An aspartate on a greasy strand: what one bacterial protein asks of a binder

In the middle of an exposed strand on this target, an aspartate sits just before a phenylalanine and a leucine: one negative charge on an otherwise oily stretch. A binder that lands here has to satisfy that charge while covering the oily surface around it. The target is an SMI1/KNR4 family protein from Listeriaceae, and the sequence shown may be only one domain of it.

Target: MKITNKVLLENEFYLYSEHGGGPASYTITNGTLEILYGKQRLEFPYPYDPRAFTVWNAILTEAGEVFLIVGDWLDDDDYILKLSKNGTNHATVGYGLADFLVVNGDAYLLYTEEGVFHEDSDKASNGFSCYVLLKWDS

The starting binder is a small protein of 75 residues.

Starting binder: EILKPIDPDLDDAYEVLRQLGLEEGVLEIVAFQESDNVIIYIVDYVVDGVKKRAMIRIEDVNGEKEVSVKLSNIR

In silico complex, binder last:
Amino acid sequence: MKITNKVLLENEFYLYSEHGGGPASYTITNGTLEILYGKQRLEFPYPYDPRAFTVWNAILTEAGEVFLIVGDWLDDDDYILKLSKNGTNHATVGYGLADFLVVNGDAYLLYTEEGVFHEDSDKASNGFSCYVLLKWDS
Amino acid sequence: EILKPIDPDLDDAYEVLRQLGLEEGVLEIVAFQESDNVIIYIVDYVVDGVKKRAMIRIEDVNGEKEVSVKLSNIR
């Protein structure tokens, strides 16, 4: 069972993993993202502009891949990045992302009413909260 | 892919929450169907006066439950 807690900090973030989680930090240098997590150093190719990004959330998978939710200070959109030693995938996640979960390499993106792309009043009247859950096929 | 909201019984979700020591603080649980044997629960709960959120994915494989949990502060 994976049980983790999250605290978001600038340059520092909480990294979730199979065995729980803990504080982490990152450095991006010349196409490489380095994550410091406890006593571990994780390195991934990072072919994106190293402009100041804020990491809002991150998950380390059993396969050694990292999923990151990052924000661009000049853009209203957040992005999900899937980083592995062999490359990266990415997508915009849109507004209102509240959380995400990764299981077996699949990401599940949770949005709230404040960030919902449409009103969900019909879903609320049917006994559901104003959450929308998406599965990202990376 | 948008997952379908459902209204299942919540016994499995409460068992996970009980094992985590969180069952007494639960405010609301909603559920989404990923597949015939996989349900994802979103739980709003309170610890020491602080509202938080959990994502719980439960996969039933021949009667054995595989559980993934992420506990988060509300952003």

The aspartate is the target's D99, followed by F100 and L101. Nearby strands add the target's Y108, L110, Y131 and L133. In the starting model, the binder's K70 forms a salt bridge with D99 and its S72 hydrogen-bonds to it, while the binder's M55 lies over the same strand. The binder's F32, I40 and I42 cover the target's tyrosines and leucines, and its first residues run along the target's L133 to K135.

Nothing here was tested at the bench: the structures are computed, and so is every effect on binding. Each step makes its mutations on the running best, and they are carried forward only if the predicted binding improves.

Is predicted binding better after V30F + D44N, or not? Better, yes, and both mutations are carried forward. Residue 30 is on the binder's first strand, where valine touched the target's F128, S129 and Y131; phenylalanine meets C130 and Y131 instead. Residue 44, on the second strand, keeps its hydrogen bond to the target's Y131. Asparagine may suit that spot because it offers the bond without a charge, but the whole pose shifts and the step doesn't separate the two mutations.

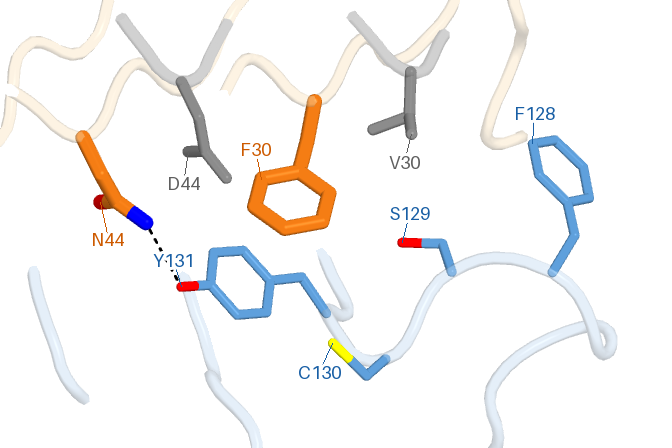
V30F and D44N with the target's F128, S129, C130 and Y131; the old side chain is gray, the new one orange and the target's residues blue. Dashes in these pictures mark polar contacts in a single prediction; the text goes by what most predictions agree on, which may be fewer bonds.

Which direction does the predicted affinity for the target move with E1M + R57Y? Upward, so both join the running best. Residue 1 keeps its backbone-to-backbone hydrogen bond with the target's K135, but the glutamate had been close to the target's D137, another negative charge. Removing that repulsion probably helps. On the third strand, Y57 still lies against the target's V103 and Y108, though it gives up the arginine's hydrogen bond to Y108. How much each mutation contributes is unknown.

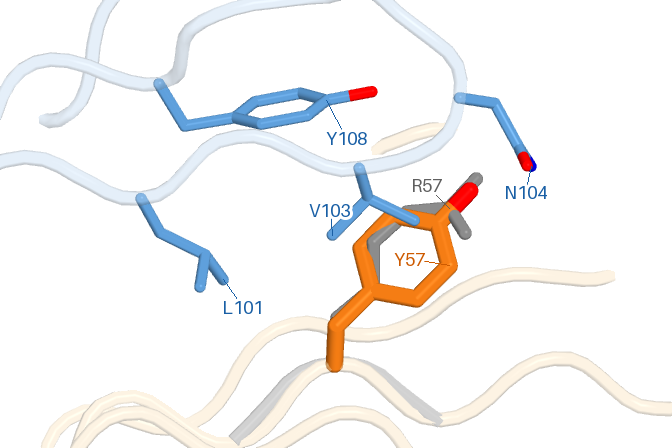
R57Y beside the target's L101, V103, N104 and Y108.

Which direction does predicted binding move with L3V + V67E? Upward again, and both mutations are kept. V3 holds on to the backbone hydrogen bond with the target's L133 but reaches fewer side chains than leucine did. The change at 67, on the fourth strand, looks more costly: valine had lain along the target's first residues, with backbone hydrogen bonds to K2, T4 and N5, and glutamate has no lasting contact there. The pose shifts, and the binder's R53 gains a hydrogen bond to the target's Y131. The contacts don't really explain the gain.

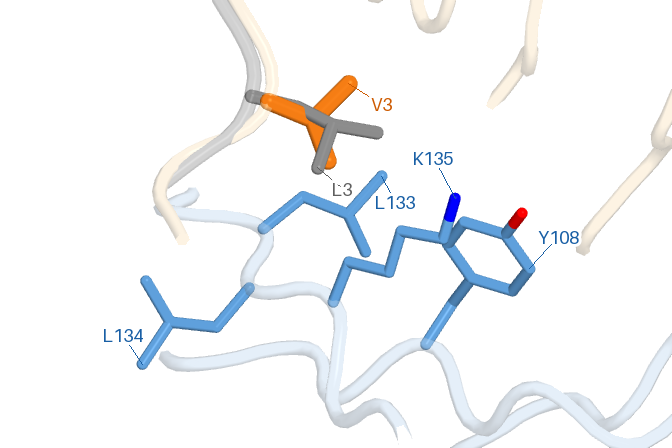
L3V near the target's Y108, L133, L134 and K135, with the old binder laid onto the new pose.

Would you expect M55R + K70W to loosen this binder's hold on the target? Yes, the model loosens it by a large margin, so the running best stays as it was. K70 had made a salt bridge with the target's D99 and hydrogen bonds to N57 and the backbone of F100; W70 merely touches L101. R55 does pick up a salt bridge with D99, but from a different place. A likely reason for the loss is that tryptophan cannot supply the positive charge K70 brought, though the step changes both residues at once.

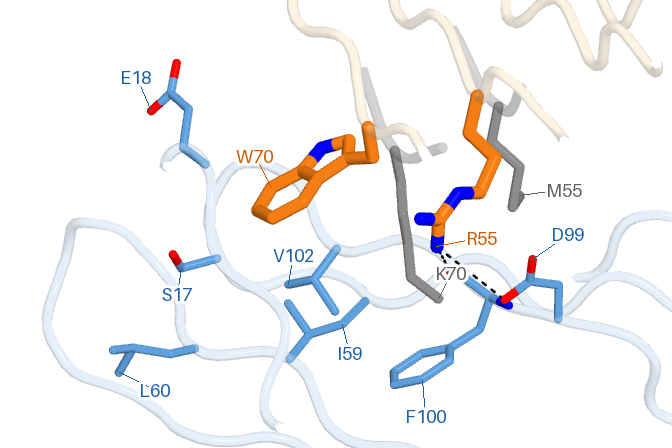
K70W and M55R among the target's S17, E18, I59, L60, D99, F100 and V102.

I hope you don't mind my asking, but does K51R + Y57K reduce how well the binder is predicted to hold onto the target? Yes, the hold is greatly reduced, and neither mutation is kept. Residue 51 has no lasting contact with the target before or after. K57 still touches the target's V103 and Y108 and even gains a hydrogen bond to Y108, so a tally of contacts would not foresee this result. Perhaps a flexible, charged chain covers that surface less well than tyrosine's flat ring, but the pose also shifts.

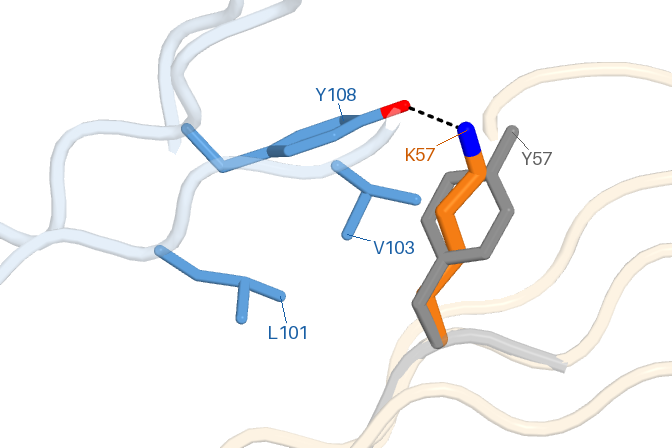
Y57K against the target's L101, V103 and Y108, with the old binder laid onto the new pose.

Would F30Y + K70E leave the binder binding the target any differently from the running best? Yes, more weakly, by prediction, so the running best stands. Y30 sits against the same target residues, C130 and Y131, as phenylalanine did. At 70, the salt bridge with the target's D99 and the hydrogen bonds to N57 and F100 all vanish, and E70 rests on T4 and L101. Swapping a positive charge for a negative one near an aspartate is the probable cost, although the two mutations were not separated.

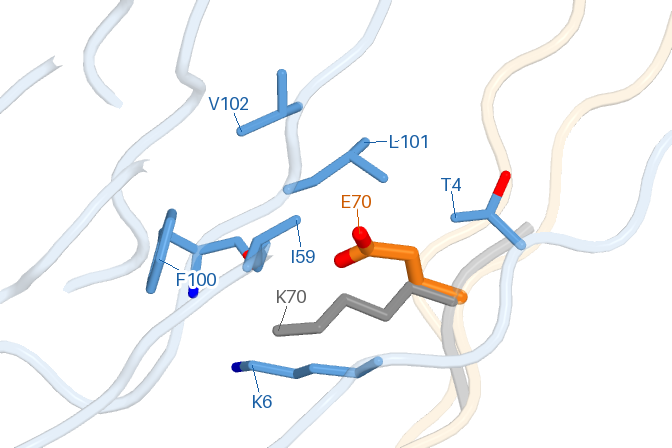
K70E with the target's T4, K6, I59, F100, L101 and V102, with the old binder laid onto the new pose.

Is predicted binding better after I42V + R53K, or not? Not. It's worse, and both are dropped. V42, on the second strand, still touches the target's L110 and Y131, only with a smaller side chain. R53, on the third, had a salt bridge with the target's D99 and hydrogen bonds to Y131 and the backbone of A98; K53 stays beside D99 and Y131 without any of those bonds. Either the smaller side chain or the lost bonds could be responsible, and this step can't tell them apart.

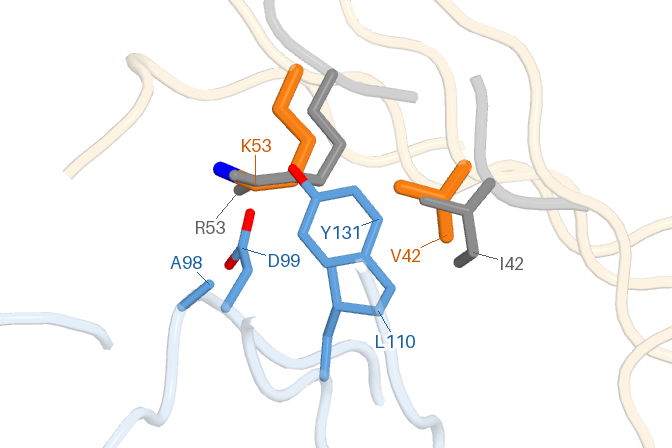
R53K and I42V beside the target's A98, D99, L110 and Y131.

Which direction does the predicted affinity move with I40P + E59W? Downward, and a long way, so the running best is unchanged. I40, in the middle of the second strand, had touched the target's Y108 and L133; P40 reaches only L133. W59 finds V103, where glutamate had only grazed N104. Proline tends to disrupt strands because its backbone has no hydrogen to donate, which may be why F32 and R53, on neighboring strands, lose contacts too.

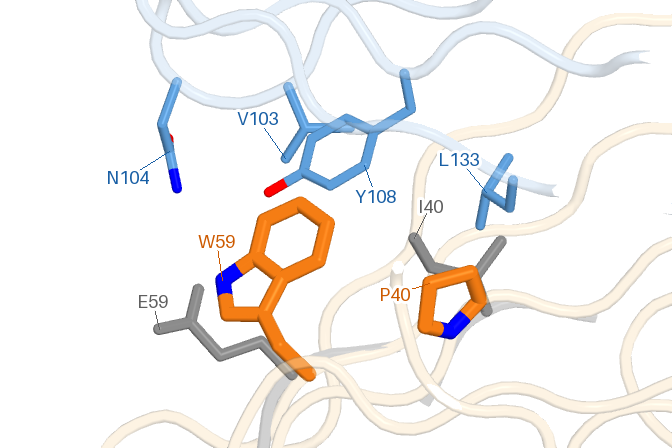
I40P and E59W with the target's V103, N104, Y108 and L133.

Which direction does predicted binding move with F32I + R75L? Downward, by a large margin, and neither mutation is carried forward. Residue 75, at the tail, has no lasting contact with the target either way. F32, on the first strand, had covered the target's Y131 and L133, and I32 reaches only L133. The missing aromatic ring is the likelier cause, though hydrogen bonds from the binder's E34 and R53 disappear as well.

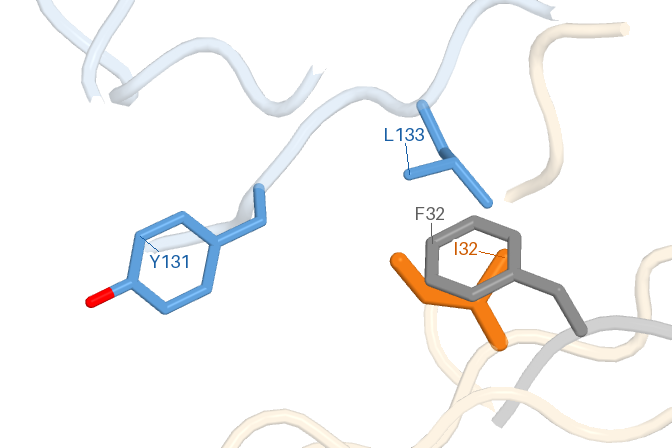
F32I against the target's Y131 and L133.

Would you expect F32R + R75Q to loosen the binder's hold? Yes, it loosens in the model, and the running best stays put. R32 still touches the target's L133 and gains a hydrogen bond to the backbone of Y131, but it no longer lies against the Y131 side chain. Residue 75 again has no lasting contact. It seems that a new polar bond does not make up for losing an aromatic ring on an oily patch.

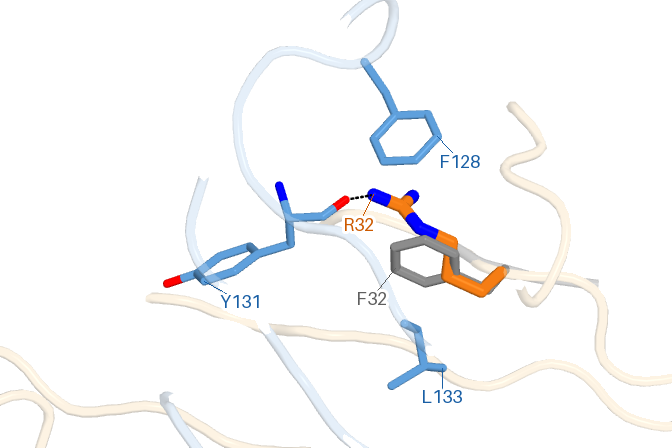
F32R near the target's F128, Y131 and L133, with the old binder laid onto the new pose.

I hope you don't mind another question, but does R53M + S68N reduce the predicted hold? No, the hold is essentially unaffected, and the running best is kept. M53 gives up the salt bridge with the target's D99 and the hydrogen bonds to Y131 and A98, and lies against D99 and L110 instead. N68, on the fourth strand, touches V103. Methionine's oily contact with L110 may offset the lost bonds, unless N68 is compensating. Either way, the arginine's bonds look less essential than they appear in the model.

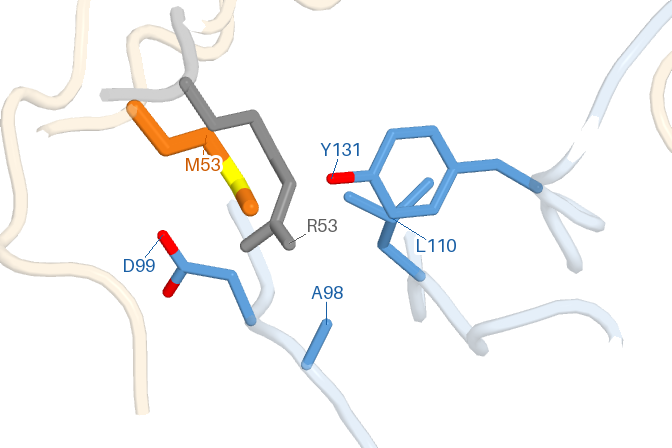
R53M beside the target's A98, D99, L110 and Y131.

Would M1Y + M55K leave the binder binding any differently from the running best? Yes, far more weakly, the model says, so both are dropped. Y1 keeps the backbone hydrogen bond with the target's K135. K55 gains a salt bridge with D99 and a hydrogen bond to the backbone of F100, yet loses touch with the F100 side chain. Putting a charge where an oily side chain had been may cost more than the new bonds return, but the pose shifts and Y1 could contribute.

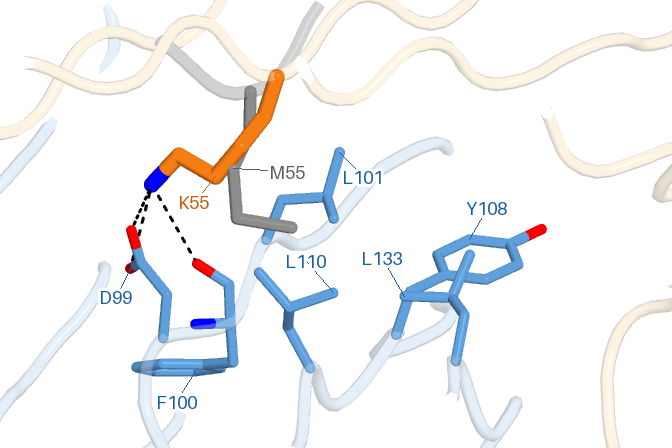
M55K among the target's D99, F100, L101, Y108, L110 and L133.

Is predicted binding better after E34V + R75Y, or not? Not better; about unchanged, so the running best stays. E34, on the first strand, had a hydrogen bond to the target's Y108 and a salt bridge with K135. V34 has neither, but still touches Y108. Residue 75 remains out of reach. Perhaps the oily contact with Y108 makes up for the lost polar bonds.

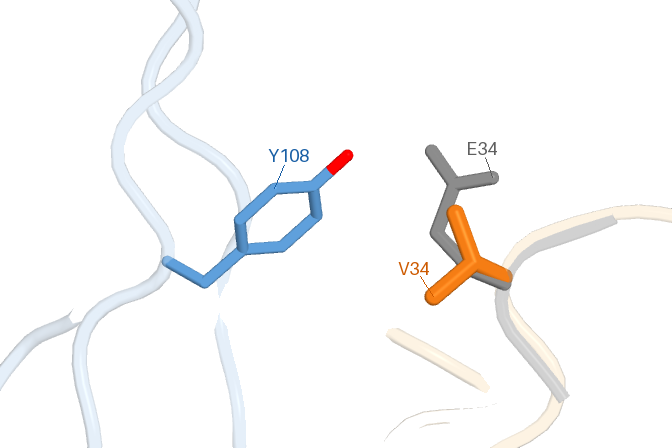
E34V at the target's Y108, with the old binder laid onto the new pose.

Which direction does the predicted affinity move with I40T + E59I? Nowhere, more or less; the running best remains. T40 still touches the target's L133 but not Y108, and I59 has no lasting contact. Threonine, like isoleucine, is branched and at home in a strand, which may be why this position accepts it.

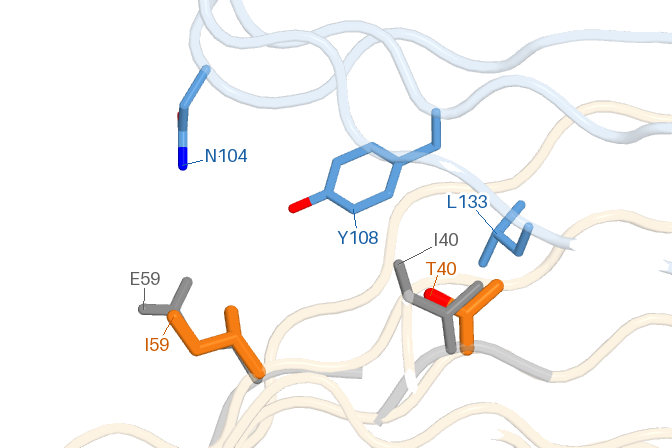
I40T and E59I with the target's N104, Y108 and L133.

Which direction does predicted binding move with E34R + E59L? Nowhere much; it stays about flat, and neither is adopted. R34 places a positive charge near the target's positive K135, and the hydrogen bond to Y108 is gone. L59 touches nothing lasting. R34 does still lie against Y108, which may soften the repulsion.

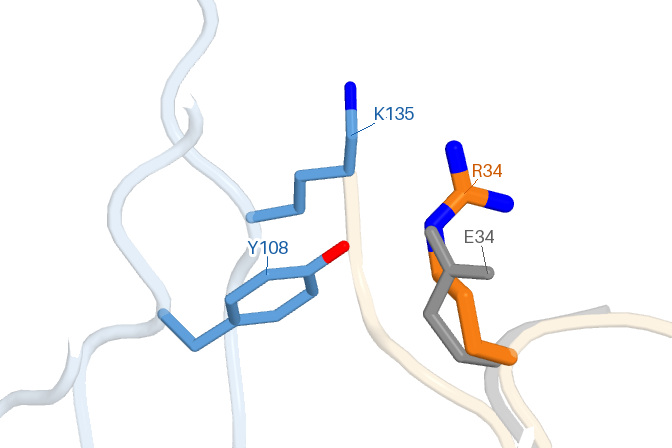
E34R beside the target's Y108 and K135.

Would you expect F30N + E34Q to loosen the binder's hold? No, the predicted hold is about the same, and the running best is not replaced. N30 still touches the target's Y131 but loses C130, and Q34 keeps its contact with Y108 without the hydrogen bond or salt bridge. A new hydrogen bond from the binder's E28 to the target's S129 may compensate in part.

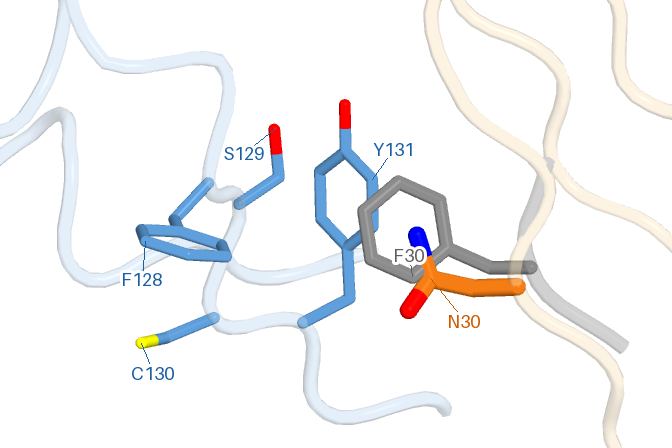
F30N near the target's F128, S129, C130 and Y131.

The overall best is therefore the design reached with L3V + V67E, which also carries V30F, D44N, E1M and R57Y. Its binding is predicted to be far stronger than the starting design's, and its modelled interface is confident.

Final binder: MIVKPIDPDLDDAYEVLRQLGLEEGVLEIFAFQESDNVIIYIVNYVVDGVKKRAMIYIEDVNGEKEESVKLSNIR

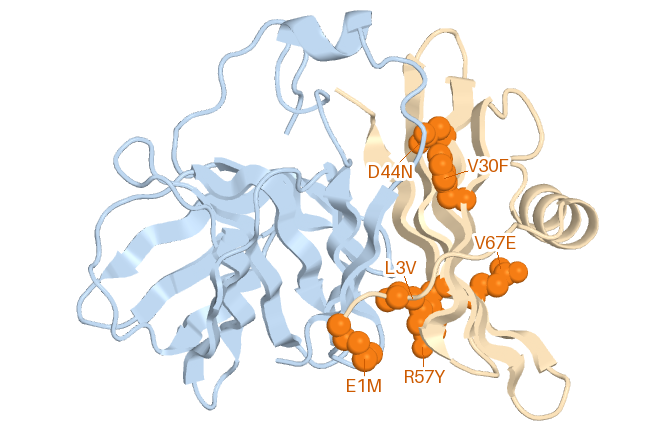
The whole final complex, target pale blue and binder pale orange, with the side chains that differ from the start as orange spheres.

So what does this target want from a binder, as far as the predictions go? They favor a lysine at 70, facing D99: both replacements, tryptophan and glutamate, came out weaker, though each had a partner mutation. They favor an uncharged, oily side chain at 55 over F100 and L101, since arginine and lysine both did badly there despite gaining a salt bridge with D99. They favor an aromatic ring at 32 against Y131 and L133, and tyrosine rather than lysine at 57 against V103 and Y108.

Other positions are more forgiving. Residue 34 tolerates valine, arginine or glutamine, and residue 40 accepts threonine, while proline in that strand is best avoided. At 53, methionine does about as well as arginine; lysine came with a loss, but I42V was made alongside it. At 30, asparagine is about as good as phenylalanine, so the gain from V30F + D44N can't be credited to the ring. Near D137, a neutral first residue looks sensible, and the benefit of V67E remains unexplained. The broader lesson is that a new salt bridge or hydrogen bond is not a gain in itself: here, what it replaces seems to matter just as much.